# Mutations of an antibody Fv against an Anaerolineae SH3 domain-containing protein

The binder, an antibody Fv, covered a surface of loops and short strands on an SH3 domain-containing protein from Anaerolineae, where exposed hydrophobic side chains lay among several arginines. All structures and outcomes here came from computational prediction, not from an assay.

Target: MPVYEISNPLSSNLSLRTGPNVIFGRIASLAPGLKGKGDFIMTYQSPLVVEEIQRAQAGDQWMHVTELNGAPADGWMAIKHLGRAYLAYTQSTDADLTVSFGVDLEGYQPIALTGILKPK

Starting Fv: VH: QVQLQQSGSEMARPGASVKLPCKASGDDLNYLVFHWVKQRHGHGPEWIGNIIYAYGHTNYAEKFKNKVTLTVDRSSRTVYMHLSRLTSEDSAVYYCTRSEYEDPRLYWGQGTSLTVSS VL: DILMTQTPLSLPVSLGDQASISCRSSQNFLVPGAVSELEWYLQRPGQSPKLLIYKASNRESGVPDRFSGSGSGTDFTLKISRVEAEDLGIYYCFQSLGNTYTFGGGTKLEIK

The predicted pose of the binder on its target:
């Protein structure tokens, strides 16, 4: 599975969330300059609209995080959200795989998502 | 910096509804989460709920789920708290506060004093 | 919702005393490799609460170093090394992780 080395380049914390958007609850934080790992980048290819309300912007990107500061983790951090950059990462040297799929979330209309799978 | 402007006082009768405004000025609001806090005279603050300005997404404390509705009017840059089925227990100061997505520190408005009486 | 329990309810002190205030959560905040999302606020009479400590142990800008926060998991402590008159008021802990947030019941720091 692809591995991304991640870091917080900002002067403030970055939130680990239960899902790939700011509407999902915060479960932990990555302090400035600390490091972690991820294995999957989700990129929104179109605005996400749920119940006639926009929930994401095209180009928003979220990292699935597997390690924070040397400890196992399972959650999501923003790479880009509403035109602002957050999490930094180092890409794999191998070719990327783009995954596109539709998701039916409980209580929400179906959405289209695109993810990037990095080869090992 | 984003500044928060609330009305000073509101009066209402039991059984009625009221809609408390929180007008925001300054920078881009799409990076802010707005929170409302109730404080009855002589009591501690209670977190009511929040709303994500950019998306209108809400969370409520269980106690307030059936009492409060939060909304955003982007054209007026105003967050509203709607309180329904008012009783004397709803008489309190209601603070509008804000935080950022990645920083939960609250920055407080001056509060609105709501009085519910017959 | 997470419940936040503060002790003591009232803490009488003399100026220059040490003070220690406890806050306990009904759920564990700790995720390995992460910081606790717990704040301490001071409310003076007639004012809105003001932030003192965030992430359990970080002082807000302009807060004197006589204030210190500690703890993790379910147990958190605010300490004041030498109480001054401006420190009197009601202290609240505030939990800010997850989808819903919670204030503690408060601890009144007052003169004996």
């Amino acid at each position: 599975m692809p591995v991304y080395e991640i870091s917080n380049p900002l002067s403030s914390n970055l939130s680990l969330r239960t899902g790939p958007n700011v509407i999902f609850g915060r479960i932990a934080s990555l302090a400035p300059g600390l490091k972690g790992k991820g294995d999957f980048i989700m990129t929104y290819q179109s605005p996400l609209v749920v119940e006639e309300i926009q929930r994401a912007q095209a180009g928003d990107q979220w990292m699935h995080v597997t390690e924070l500061n040397g400890a196992p983790a399972d959650g999501w951090m923003a790479i880009k959200h509403l035109g602002r950059a957050y999490l930094a990462y180092t890409q794999s040297t191998d070719a990327d795989l783009t995954v596109s799929f539709g998701v039916d979330l409980e209580g929400y209309q179906p959405i289209a998502l695109t993810g990037i799978l990095k080869p090992k | 910096q984003v500044q928060l402007q609330q009305s000073g006082s509101e009066m209402a009768r039991p059984g009625a509804s009221v809609k408390l405004p929180c007008k925001a000025s300054g920078d881009d609001l799409n990076y802010l989460v707005f929170h409302w806090v109730k404080q009855r005279h002589g009591h501690g603050p209670e977190w009511i709920g929040n709303i994500i300005y950019a998306y209108g997404h809400t969370n409520y404390a269980e106690k307030f789920k059936n009492k409060v509705t939060l909304t955003v009017d982007r054209s007026s840059r105003t967050v509203y708290m709607h309180l329904s089925r008012l009783t004397s227990e709803d008489s309190a100061v209601y603070y509008c506060t804000r935080s950022e997505y990645e920083d939960p520190r609250l920055y407080w408005g001056q509060g609105t004093s709501l009085t519910v009486s017959s | 919702d997470i419940l936040m329990t503060q002790t003591p309810l009232s803490l009488p002190v003399s100026l220059g005393d040490q003070a220690s205030i406890s806050c306990r959560s009904s759920q564990n905040f700790l995720v390995p490799g992460a910081v606790s999302e717990l704040e301490w606020y001071l409310q003076r009479p007639g004012q809105s609460p003001k932030l003192l400590i965030y992430k359990a142990s970080n002082r807000e800008s302009g807060v004197p170093d006589r204030f210190s926060g500690s703890g993790s998991g379910t147990d958190f402590t605010l300490k004041i090394s030498r109480v001054e008159a401006e420190d009197l008021g009601i202290y609240y802990c505030f939990q800010s992780l997850g989808n819903t947030y919670t204030f503690g019941g408060g601890t009144k720091l007052e003169i004996k």

Numbering is sequential along each chain; H: and L: mark the binder's heavy and light chains, and target residues have no prefix. Initially, CDR-H2 covered V22, I23 and H81, CDR-H3 met S15 and R17, and the light chain followed G25 to S29.

## CDR-H2 and the light-chain loops

Trial 1 combined H:Y55G and L:Y101K, and modeling suggested a large loss of affinity. H:Y55 had rested against V22, Q54 to A56, H81 and L82, hydrogen-bonding to H81, whereas L:Y101 only grazed R26. The variant could not be placed reliably, so blaming the missing H:Y55 ring remained an inference.

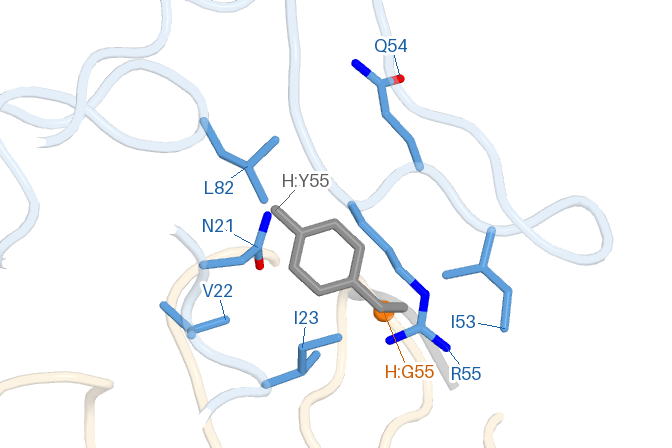
H:Y55G near V22, R55 and L82, with the old side chain gray, the new one orange and target residues blue. Each close-up shows one of several predicted models, with close polar atoms joined by dashes; the text counts only contacts that most of the models share.

When trial 2 introduced L:V35T and L:K55L, predicted binding improved, and this variant became the current lead. L:T35 gained a backbone hydrogen bond with S29, while L:L55 stayed against N13 without lysine's hydrogen bond. Some heavy-chain contacts were lost. Removing a positive charge near an arginine-rich surface may have helped, but neither mutation was tested alone.

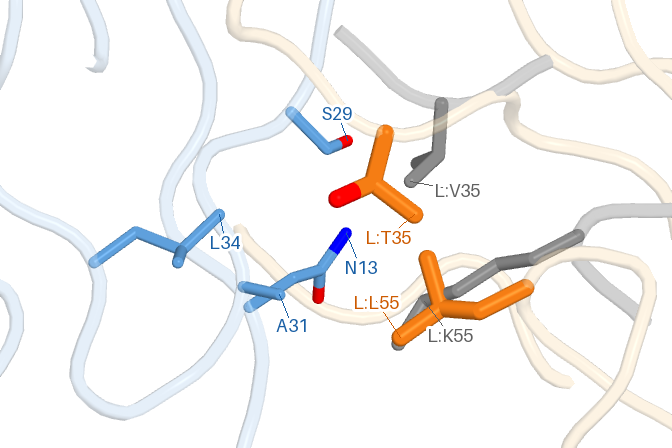
L:V35T and L:K55L beside N13 and S29.

## CDR-H3 and CDR-L1

In trial 3, H:E102N with L:V31F likely tied with the current lead on modeled binding and was not kept. Asparagine replaced the R17 salt bridge with a hydrogen bond, and L:F31 contacted L16 and A73 instead of A28. New bonds from H:D103 to N13 may have offset lost light-chain contacts.

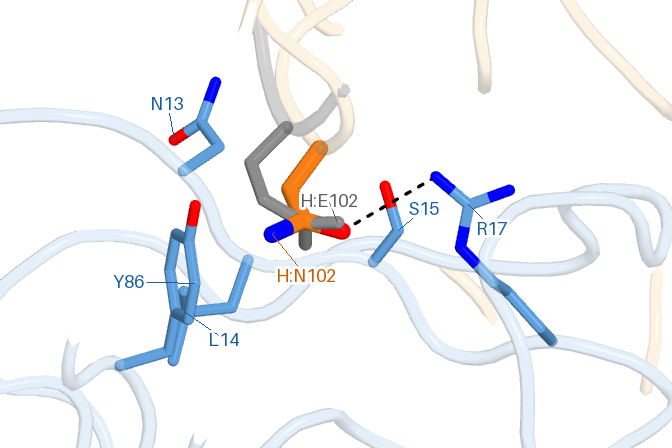
H:E102N near L14, S15 and R17.

After H:Y101S and L:E37Y in trial 4, predicted binding was far worse than that of the current lead. Serine kept the backbone bond to R17 but no longer reached H81, and L:Y37 exchanged the R26 salt bridge for a hydrogen bond to S15. Lost aromatic packing, lost charge pairing or both could have been responsible.

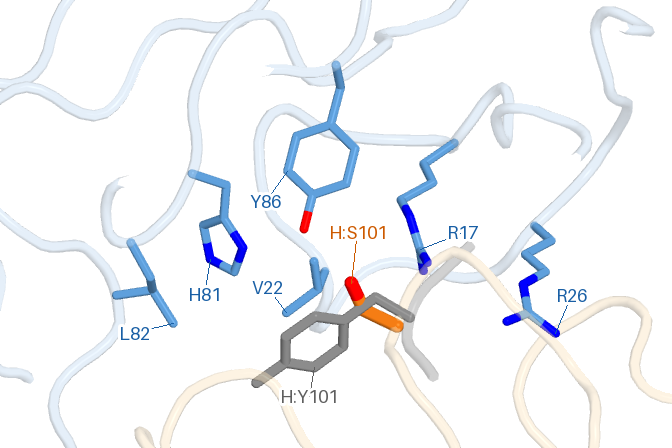
H:Y101S among R17, V22 and H81.

## CDR-H1, CDR-H2 and CDR-L3

In the H:Y55F and L:S96L variant of trial 5, the computed interaction was greatly weakened. Lacking a hydroxyl, phenylalanine lost the H81 hydrogen bond, and the bonds to R55 also disappeared. L:L96 gave up serine's hydrogen bonds to R26, so both chains lost polar contacts.

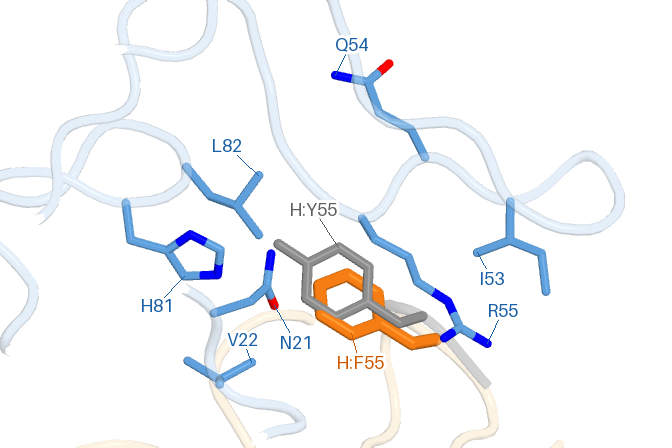
H:Y55F near V22, H81 and L82.

Trial 6 paired H:Y55F with L:L97F, and modeling indicated a steep fall in affinity. The H81 bond was again absent. L:F97 touched I27 but no longer R26, and L:G98 lost its backbone bond to R26, suggesting that the bulkier ring had disturbed the loop.

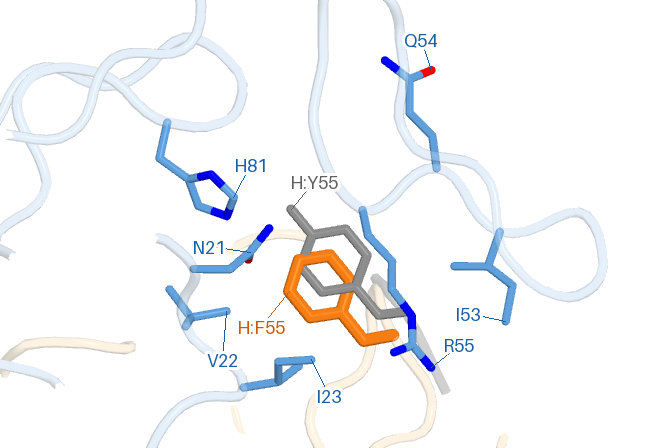
H:Y55F beside I23, R55 and H81.

When H:Y31W and H:I52W were introduced in trial 7, predicted binding declined sharply. H:Y31 had lain against R84, and H:I52 against V22 and I23. The tryptophans may have been too large, but no dependable model of the complex emerged to show this.

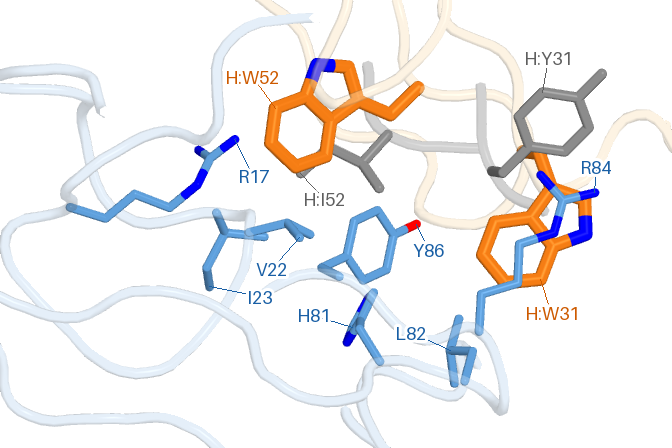
H:Y31W and H:I52W with V22, I23 and R84.

In trial 8, H:H57Y was predicted to beat the current lead on binding and was carried forward. Histidine had touched only I23, whereas tyrosine also reached I53 and R55. The larger ring probably covered more nonpolar surface, outweighing a lost hydrogen bond from H:Y55 to the R55 backbone.

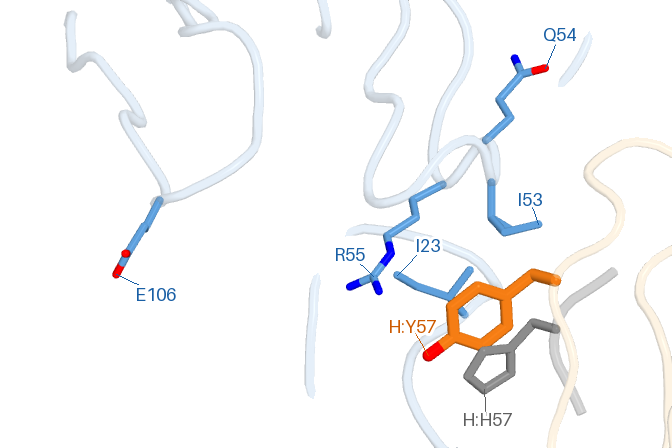
H:H57Y beside I23, I53 and R55.

## The surfaces around R17 and R55

After H:Y101D and H:E102L in trial 9, computed binding was worse than that of the current lead. Aspartate gained a hydrogen bond to H81 but left L82, and H:Y55 lost its own H81 bond. Leucine lay against A78 and Y86 but could not pair with the charge of R17, a plausible cost.

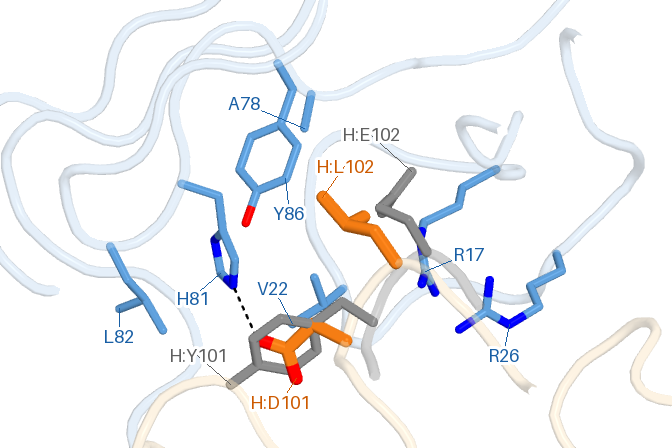
H:Y101D and H:E102L among R17, H81 and Y86.

In trial 10, with H:Y55D and L:P32D, the modeled interaction was much weakened. H:D55 formed a salt bridge with R55 and touched I53, but abandoned V22, H81 and L82. L:P32 had only brushed L68 and A71, and its replacement made no lasting contact. The new charge pair apparently could not repay the losses.

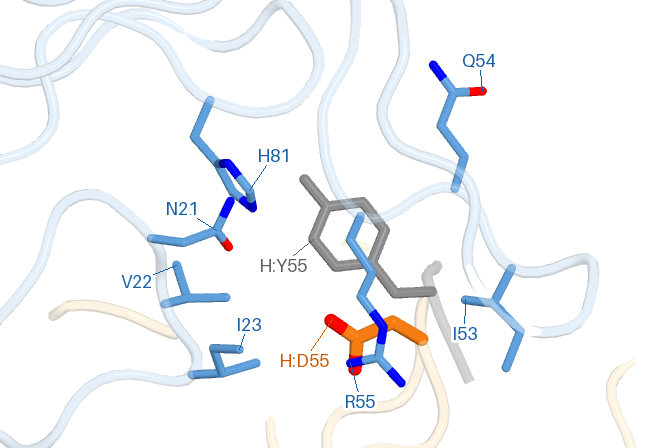
H:Y55D near V22, I53 and R55.

## CDR-L3 at R26

Trial 11 tested L:G98A alone, and modeling suggested that the binder lost affinity. The backbone hydrogen bond with R26 gave way to a marginal contact, perhaps because glycine had allowed a conformation less accessible to alanine in this version of the loop.

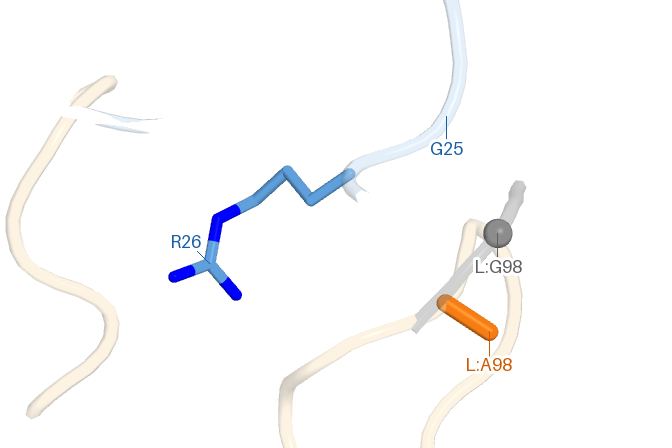
L:G98A beside G25 and R26.

When trial 12 introduced L:S96H together with L:G98A, predicted binding improved, and both were kept. Histidine lost serine's hydrogen bonds to R26, yet L:A98 now held its backbone bond to that arginine. L:N99 shifted its hydrogen bond from G25 to I23, and L:E37 reached I27. Comparison with trial 11 credited L:S96H in this pairing; since it scarcely met the target, it may have acted by reshaping the loop.

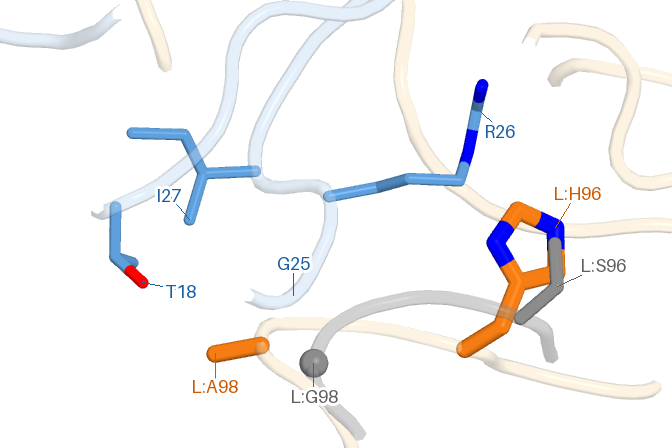
L:S96H and L:G98A near G25, R26 and I27.

## The heavy chain around R17 and H81

In trial 13, H:Y31V with H:E102D was predicted to lose heavily to the current lead on binding. Valine retained R84 but lost both packing and a hydrogen bond with L82. The shorter aspartate kept the R17 salt bridge while losing Y86 and R26, suggesting that reach mattered at one or both positions.

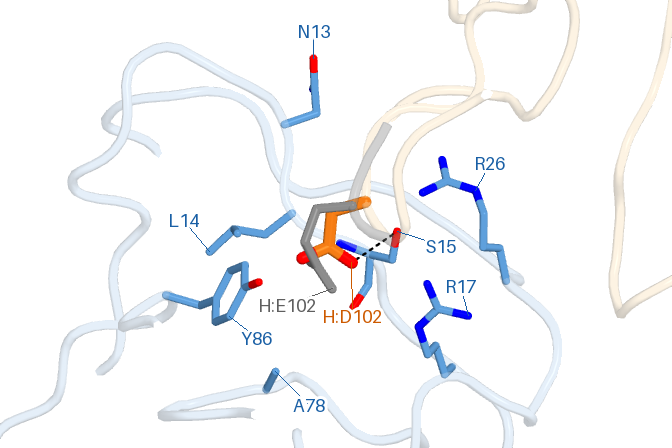
H:E102D among S15, R17 and Y86.

After H:Y55E in trial 14, expected binding was far below that of the current lead. Glutamate still hydrogen-bonded to H81 and touched R55, but left V22 and Q54, while H:Y57 lost I53 and H:Y101 lost L82. This single mutation implied that the H81 bond was insufficient without the ring's packing.

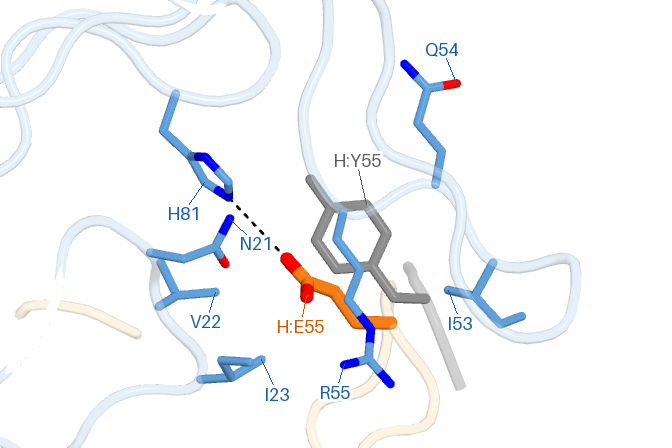
H:Y55E near V22, R55 and H81.

## The whole interface

The best design came from trial 12, carried H:H57Y, L:V35T, L:K55L, L:S96H and L:G98A, and was predicted to bind far better than the starting Fv, with a confidently modeled interface.

Final Fv: VH: QVQLQQSGSEMARPGASVKLPCKASGDDLNYLVFHWVKQRHGHGPEWIGNIIYAYGYTNYAEKFKNKVTLTVDRSSRTVYMHLSRLTSEDSAVYYCTRSEYEDPRLYWGQGTSLTVSS VL: DILMTQTPLSLPVSLGDQASISCRSSQNFLVPGATSELEWYLQRPGQSPKLLIYLASNRESGVPDRFSGSGSGTDFTLKISRVEAEDLGIYYCFQHLANTYTFGGGTKLEIK

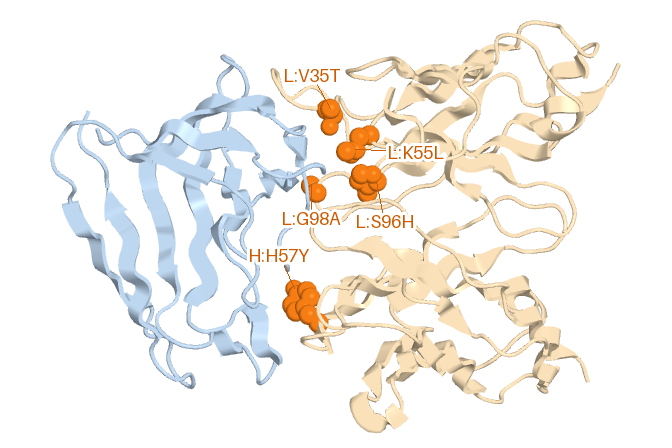
The final complex, with the target pale blue, the binder pale orange and mutated side chains as orange spheres.

On the heavy chain, the predictions favored tyrosines over the patch formed by V22, I23, I53 and H81. The clearest evidence concerned H:Y57, which extended the packing, and H:Y55, which combined a ring with a hydrogen bond. Paired mutations more tentatively supported keeping H:Y31, H:I52, H:Y101 and a polar partner for S15 and R17, such as H:E102.

On the light chain, they favored acidic L:E37 facing R26, backbone hydrogen bonds to R26 and S29, the neutral pair L:T35 and L:L55, and L:A98 when accompanied by L:H96. They argued against replacing H:Y55, even with acids that could complement R55, and, less certainly, against shrinking the other interface tyrosines or putting bulky rings in place of H:I52, L:E37 or L:L97.